# Reading a minibinder interface on a HoxQ domain

An isoleucine sits on an exposed strand of the target, where a binder's own strand and helix can both reach it. The target is a hydrogenase maturation factor HoxQ domain-containing protein from Thioalkalivibrio, possibly just one domain of it.

Target sequence: MSLKDIPVKFEGSPNEAEPGGMALALLREIADHLSTVVGGGERQVVELGNLPLSEVDRELLRERLGRGEVEAKILASGLTEVYETAFPGVWWVKYFHDGDHYVAEQIEIGAVPMILETHAEDIRASAERFTQLFEQTARNQQ

Starting minibinder, 65 residues: NDDDISIEVIVRKGDGVFRASRSFENGEVHERTESESDDEDSPLVAKAEVLMIRAARYAYRQLRQ

That isoleucine is the target's Ile74. The binder's first strand pairs with the target's backbone from Glu69 to Leu75, while its helix lies across the target's Val70, Ile74, Ile115 and Leu116. Every structure and outcome here reflects a computer's prediction, not a laboratory measurement. Each candidate is built from, and compared with, the best design so far, called the incumbent.

## The far end of the helix

What happens with Y58W and R61E together? The binder's Tyr58 rests against the target's Ile74, Thr80 and Ile115 and hydrogen-bonds to Thr80, while the binder's Arg61 touches the target's His119 and forms salt bridges with its Glu121 and Asp122.

The candidate scores far below the incumbent, and its placement on the target becomes uncertain. Tryptophan may be too bulky, and glutamate probably repels the acidic pair, but the two effects cannot be separated.

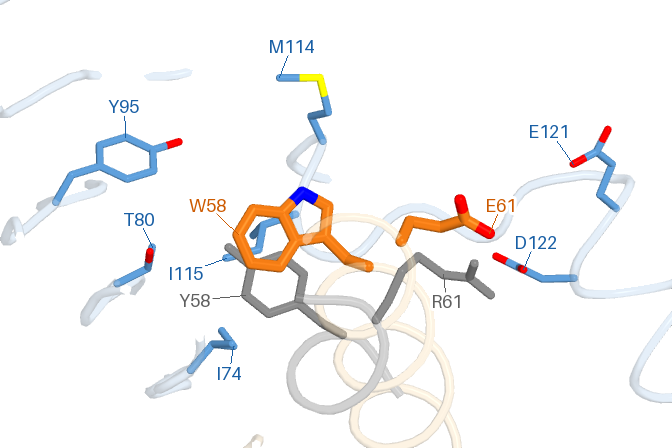
Y58W and R61E near the target's Ile74, Thr80, Ile115, Glu121 and Asp122, with old side chains gray, new ones orange and target residues blue. Each close-up shows one of several predicted models, with close polar atoms joined by dashes; the description keeps to bonds found in a majority of the models.

How do D41V and Q62V fare? The binder's Asp41 lies in a loop with no lasting target contact; its helical Gln62 touches the target's Ala76 and makes a backbone hydrogen bond to the target's Ser77.

This pair is inferior by the score. Val62 touches both of those target residues and Val41 stays unengaged, but the binder's Tyr58 stops packing against the target's Thr80. Valine branches at its beta carbon, next to the backbone, and may unsettle the helix, though the loop substitution could also contribute.

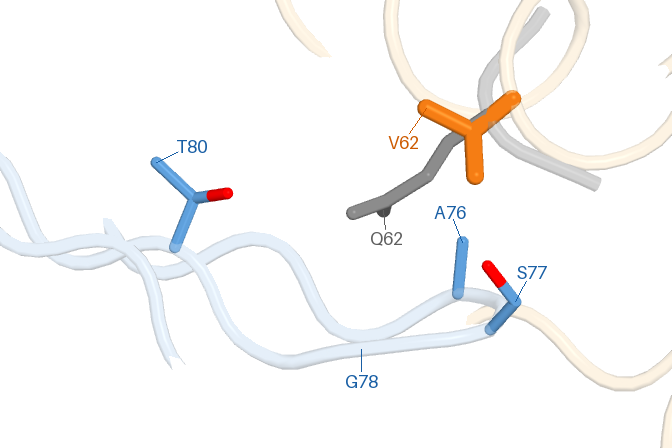
Q62V beside the target's Ala76, Ser77, Gly78 and Thr80.

What does Y58M do, putting a flexible chain where the binder's ring meets the target's Ile74, Thr80 and Ile115?

It is predicted to be strongly deleterious, and no reliable arrangement of the complex emerges. Methionine is hydrophobic but lacks the flat ring and the hydroxyl, which suggests that this site needs more than a greasy side chain.

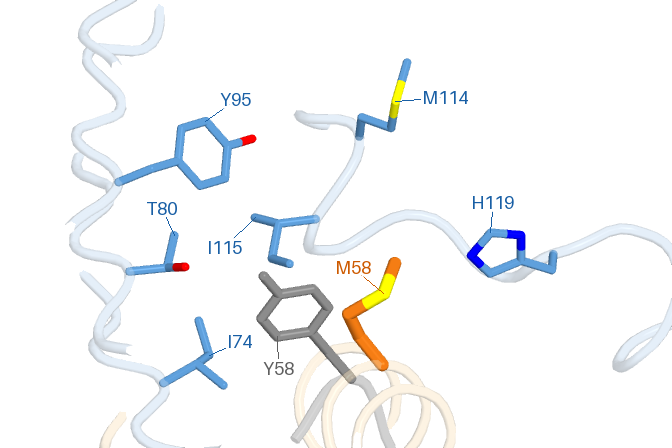
Y58M among the target's Ile74, Thr80, Tyr95 and Ile115.

## The paired strands and the target's Ala76 loop

The binder's Ile10 pairs backbone to backbone with the target's Glu71 and also leans against it. What follows from I10K?

The score hardly moves, and the incumbent stays. Lysine keeps both interactions, with no salt bridge appearing despite the opposite charges. Backbone pairing probably does much of the work here.

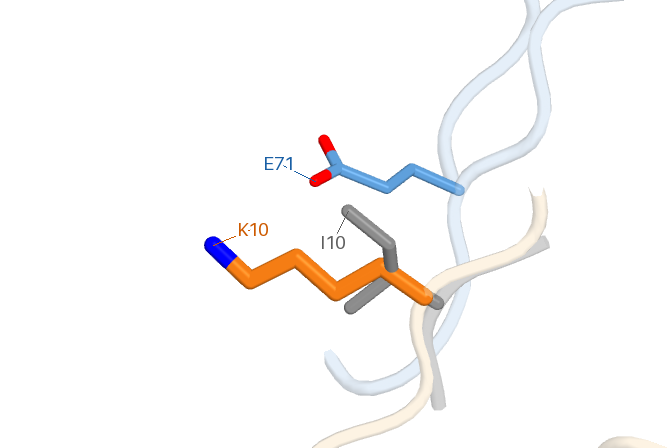
I10K next to the target's Glu71.

Near the start of the same strand, the binder's Ile5 only grazes the target's Leu75 and Ala76. How does I5N compare?

It scores above the incumbent and is carried forward. Asn5 settles against the target's Ala76, while the binder's Ser6 and Lys13 lose their packing against the target's Leu75 and Glu69, respectively. A smaller polar residue may suit this edge position, although the contacts alone do not explain the gain.

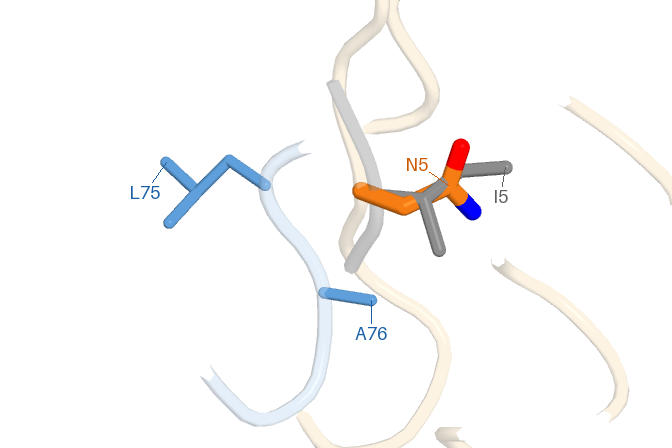
I5N with the target's Leu75 and Ala76.

What about Q62T, at the binder position whose backbone bonds to the target's Ser77?

The candidate is far inferior by the score and cannot be placed with confidence. Threonine, like valine, is beta-branched, so a poor fit to the end of the helix is a plausible cause.

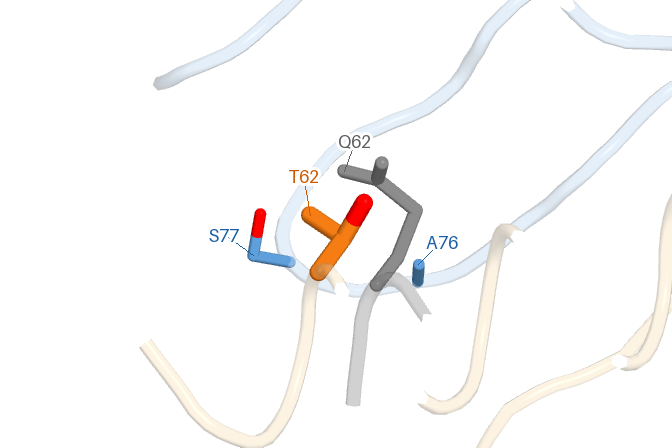
Q62T near the target's Ala76 and Ser77.

The binder's Asp4, in the loop before the strand, just brushes the target's Leu75 and Ala76. Where does D4L land?

It lands far below the incumbent. Leu4 now contacts the target's Ala76, and the binder's Asn5 no longer does. The leucine may simply displace its neighbor while leaving hydrophobic surface exposed to water.

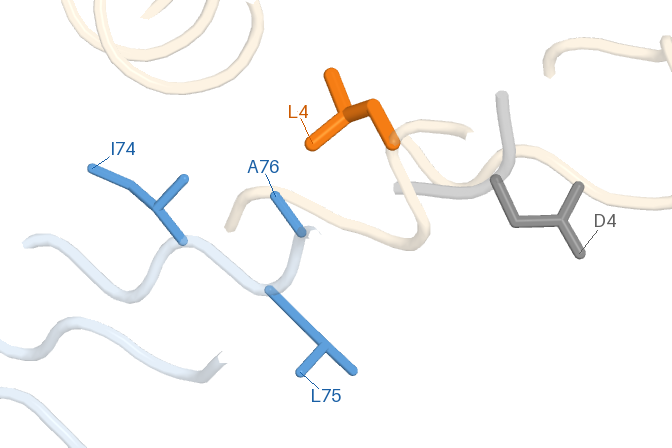
D4L alongside the target's Ile74, Leu75 and Ala76.

What comes of combining S6R and L63V? The binder's Ser6 pairs with the backbone of the target's Leu75, and its helical Leu63 rests on the target's Ala76.

The combination is predicted to be deleterious. Both interactions survive, and Arg6 adds packing against that same leucine. At the target's Ala76, the binder's Gln62 gains contact while its Asn5 loses it. These shifts do not single out either substitution as the cause.

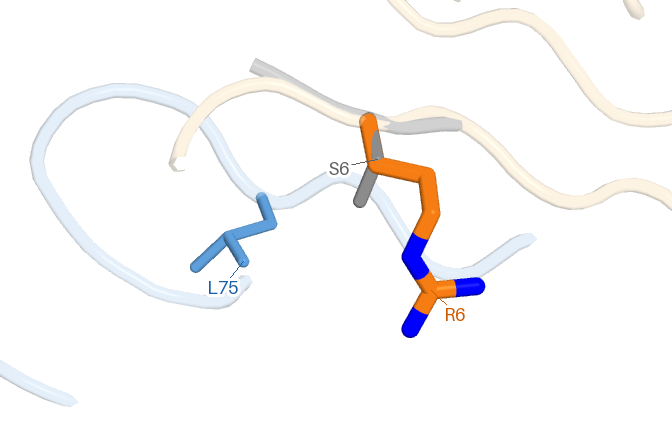
S6R beside the target's Leu75.

How does the interface respond to Y58L, which replaces the binder's ring against the target's Ile74, Thr80 and Ile115 with a branched aliphatic group?

The score falls sharply. Of those partners, Leu58 keeps only Ile115. The binder's Ala55 also leaves the target's Ile74, and its Arg54 loses a hydrogen bond to the backbone of the target's Leu116, though its Lys13 regains the target's Glu69. The tyrosine seems to help seat this whole stretch of helix.

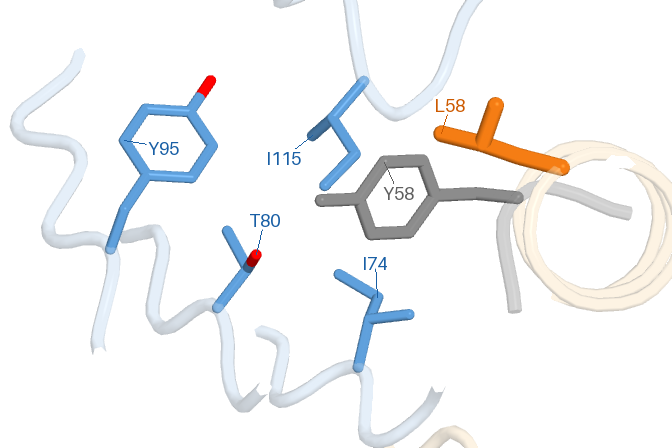
Y58L amid the target's Ile74, Thr80, Tyr95 and Ile115.

And L63A, which shortens the binder side chain lying on the target's Ala76?

This candidate is much inferior by the score. Ala63 has no persistent contact with the target, so the leucine's reach probably helps hold the helix end against the loop.

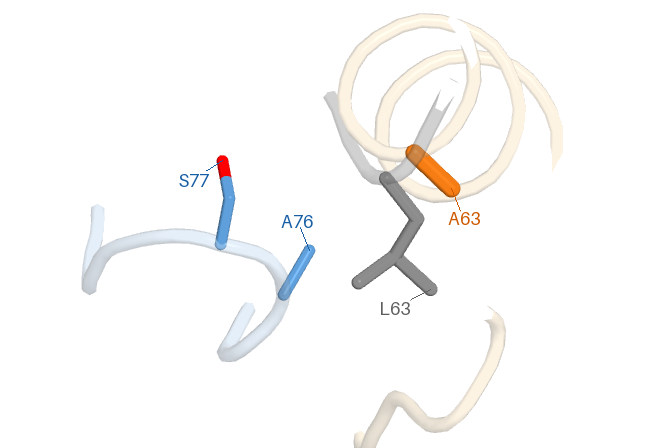
L63A with the target's Ala76 and Ser77.

The binder's Glu8 and Ile10 pair with the backbones of the target's Lys73 and Glu71, and Ile10 also packs against its partner. What do E8Q and I10V bring?

Together they are predicted to be strongly deleterious. The backbone bonds persist, but Val10 loses the packing, and the binder's Asn5 comes away from the target's Ala76. Valine may be too short where isoleucine and lysine both reach, or removing a negative charge near the target's Lys73 may be costly.

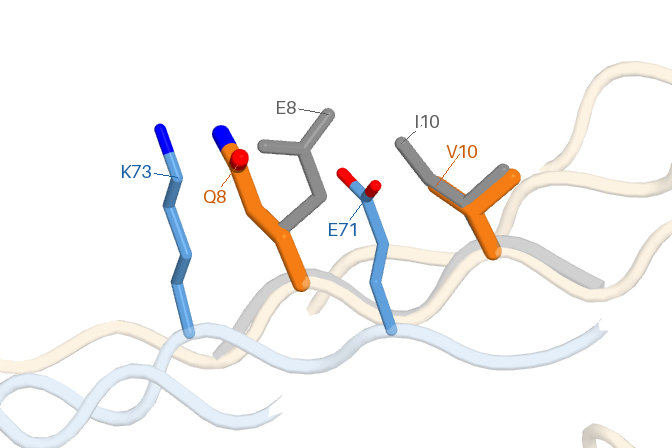
E8Q and I10V with the target's Glu71 and Lys73.

## The helix face and its polar surroundings

What is the effect of A55V, where the binder's helical Ala55 meets the target's Ile74?

The candidate scores far below the incumbent, with no dependable binding geometry. Branching so close to the backbone may crowd the interface or strain the helix at this position.

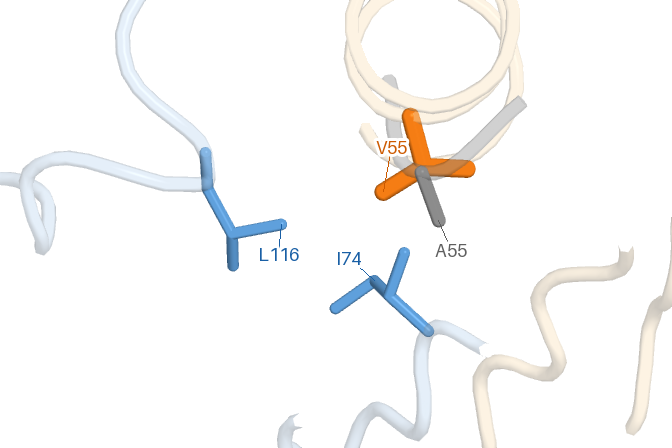
A55V near the target's Ile74 and Leu116.

In the incumbent, Arg61 touches the target's His119 and forms a salt bridge with the target's Asp122. How does R61K, which keeps the charge, turn out?

It is far inferior by the score, and the binder's position is left in doubt. Charge alone appears insufficient: arginine's broad, flat guanidinium group offers hydrogen bonding and packing that lysine's amine may not reproduce.

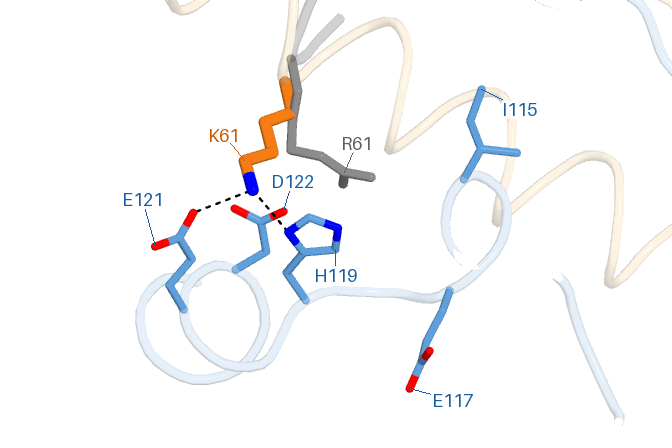
R61K among the target's His119, Glu121 and Asp122.

What of R57Q with Q62M? The binder's Arg57 skims the target's Thr118, and its Gln62 has the backbone bond to the target's Ser77.

The pair is predicted to be neutral and is not kept. Gln57 lightly touches the target's Asp122, while Met62 retains the bond and lies against the target's Ala76 and Gly78. Methionine, like glutamine, is long and comfortable in a helix, which may be why it is tolerated.

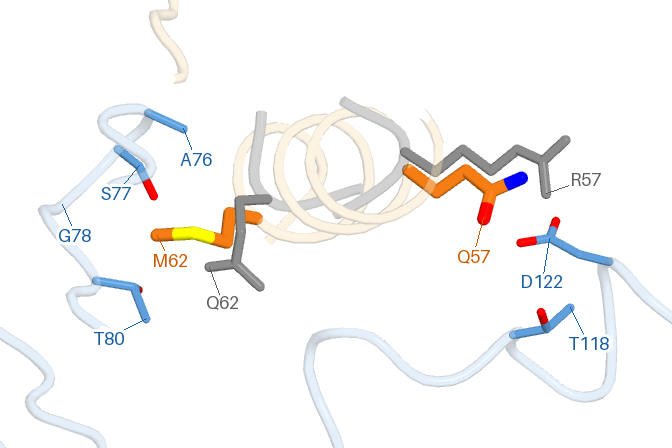
R57Q and Q62M with the target's Ala76, Ser77, Gly78, Thr118 and Asp122.

## The strand end at the target's Glu69

The binder's Arg12 pairs with the backbone of the target's Glu69 and packs against that residue. What happens when R12Y accompanies L63A, the substitution over the target's Ala76?

The result scores far below the incumbent. Tyr12 keeps the old contacts and adds packing and a hydrogen bond with the target's Glu71, and the binder's Arg57 bonds to the target's Thr118. Ala63 again loses its hold. Since L63A alone is strongly deleterious by the score, it could account for the drop.

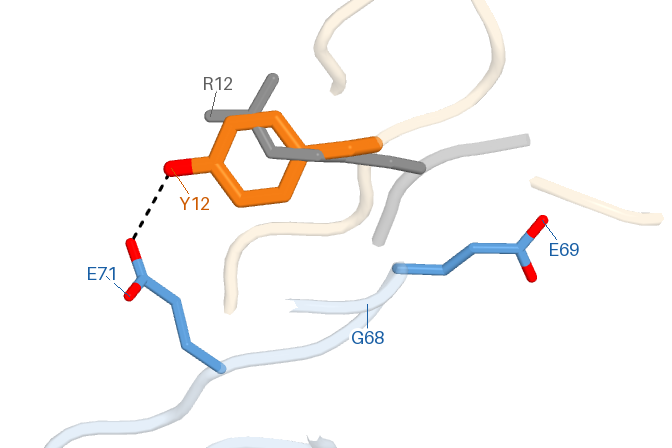
R12Y beside the target's Gly68, Glu69 and Glu71.

How do R12K and Q62G perform, at the binder positions bonded to the target's Glu69 and Ser77, respectively?

They are predicted to be highly deleterious, and the complex has no trustworthy arrangement. Flexible glycine could fray the helix end, but a contribution from the lysine cannot be excluded.

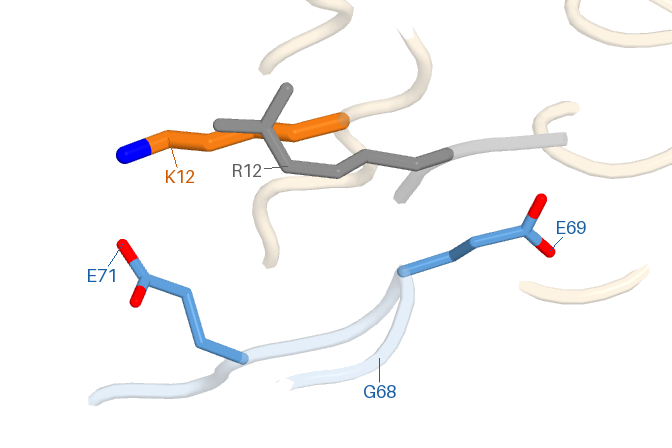
R12K near the target's Gly68, Glu69 and Glu71.

## The helix over the target's Val70 and Leu116

The binder's Leu51 sits on the target's Val70, and its Ala55 on the target's Ile74. What do L51I and A55L do together?

They are superior by the score, and this candidate becomes the incumbent. Ile51 stays on the target's Val70, while Leu55 spans the target's Ile74, Ile115 and Leu116. Leucine branches one carbon farther out than valine, so it may reach this hydrophobic patch without crowding the backbone. Neither substitution is tested alone, so the credit belongs to the pair.

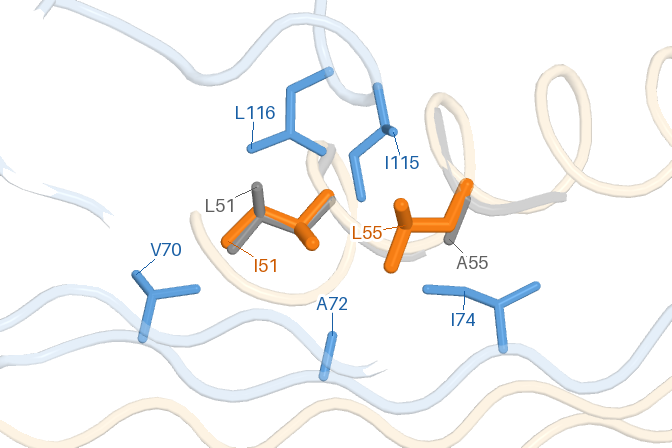
L51I and A55L with the target's Val70, Ile74, Ile115 and Leu116.

What results from V50F and R54A? The binder's Val50 has no regular target contact, and its Arg54 rests against the target's Leu116.

The pair is predicted to be beneficial and is kept. Ala54 still touches the target's Leu116, Phe50 makes no lasting contact, and the binder's Lys13 returns to the target's Glu69. The contacts explain little here; the gain may come from within the binder, since both new residues suit a helix.

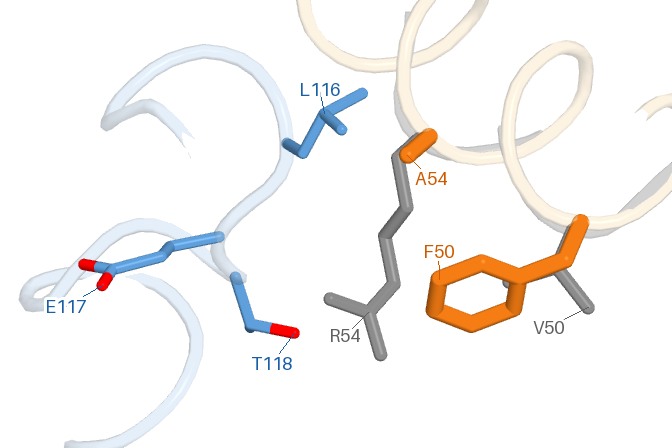
V50F and R54A with the target's Leu116, Glu117 and Thr118.

## The interface as a whole

The best design carries I5N, V50F, L51I, R54A and A55L. It scores far above the starting design, and its interface is predicted with confidence.

Final sequence: NDDDNSIEVIVRKGDGVFRASRSFENGEVHERTESESDDEDSPLVAKAEFIMIALARYAYRQLRQ

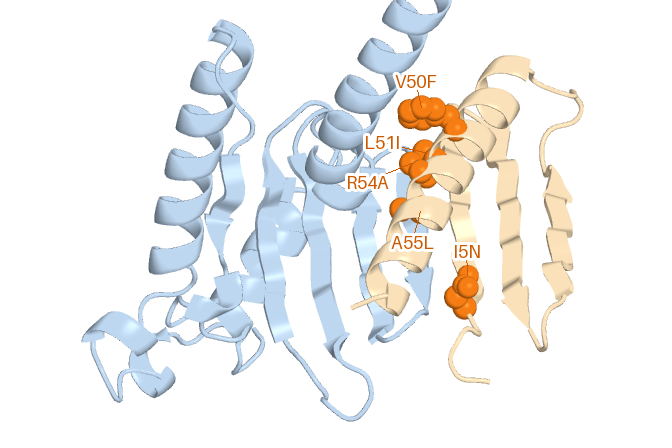
The final complex, with the target pale blue, the binder pale orange and the side chains that differ from the start as orange spheres.

The predictions favor a binder strand whose positions 6, 8, 10 and 12 pair with the target's backbone at Leu75, Lys73, Glu71 and Glu69. Binder position 10 accepts isoleucine or lysine. At the strand's beginning, polar Asp4 and Asn5 are preferred to the hydrophobic alternatives tried.

On the binder's helix, they favor tyrosine at 58, packing against the target's Ile74 and Ile115 and bonding to its Thr80, and arginine at 61, facing the target's Glu121 and Asp122. Isoleucine at 51 with leucine at 55 covers the hydrophobic patch, and leucine at 63 reaches the target's Ala76. Position 62 appears to suit a long, helix-friendly residue such as glutamine or methionine, and alanine at 54 is favored in company with phenylalanine at 50.

The same predictions argue against replacing the binder's Tyr58 or Arg61, shortening its Leu63, putting valine at 55, or placing a beta-branched residue or glycine at 62, though some of that evidence comes from paired substitutions.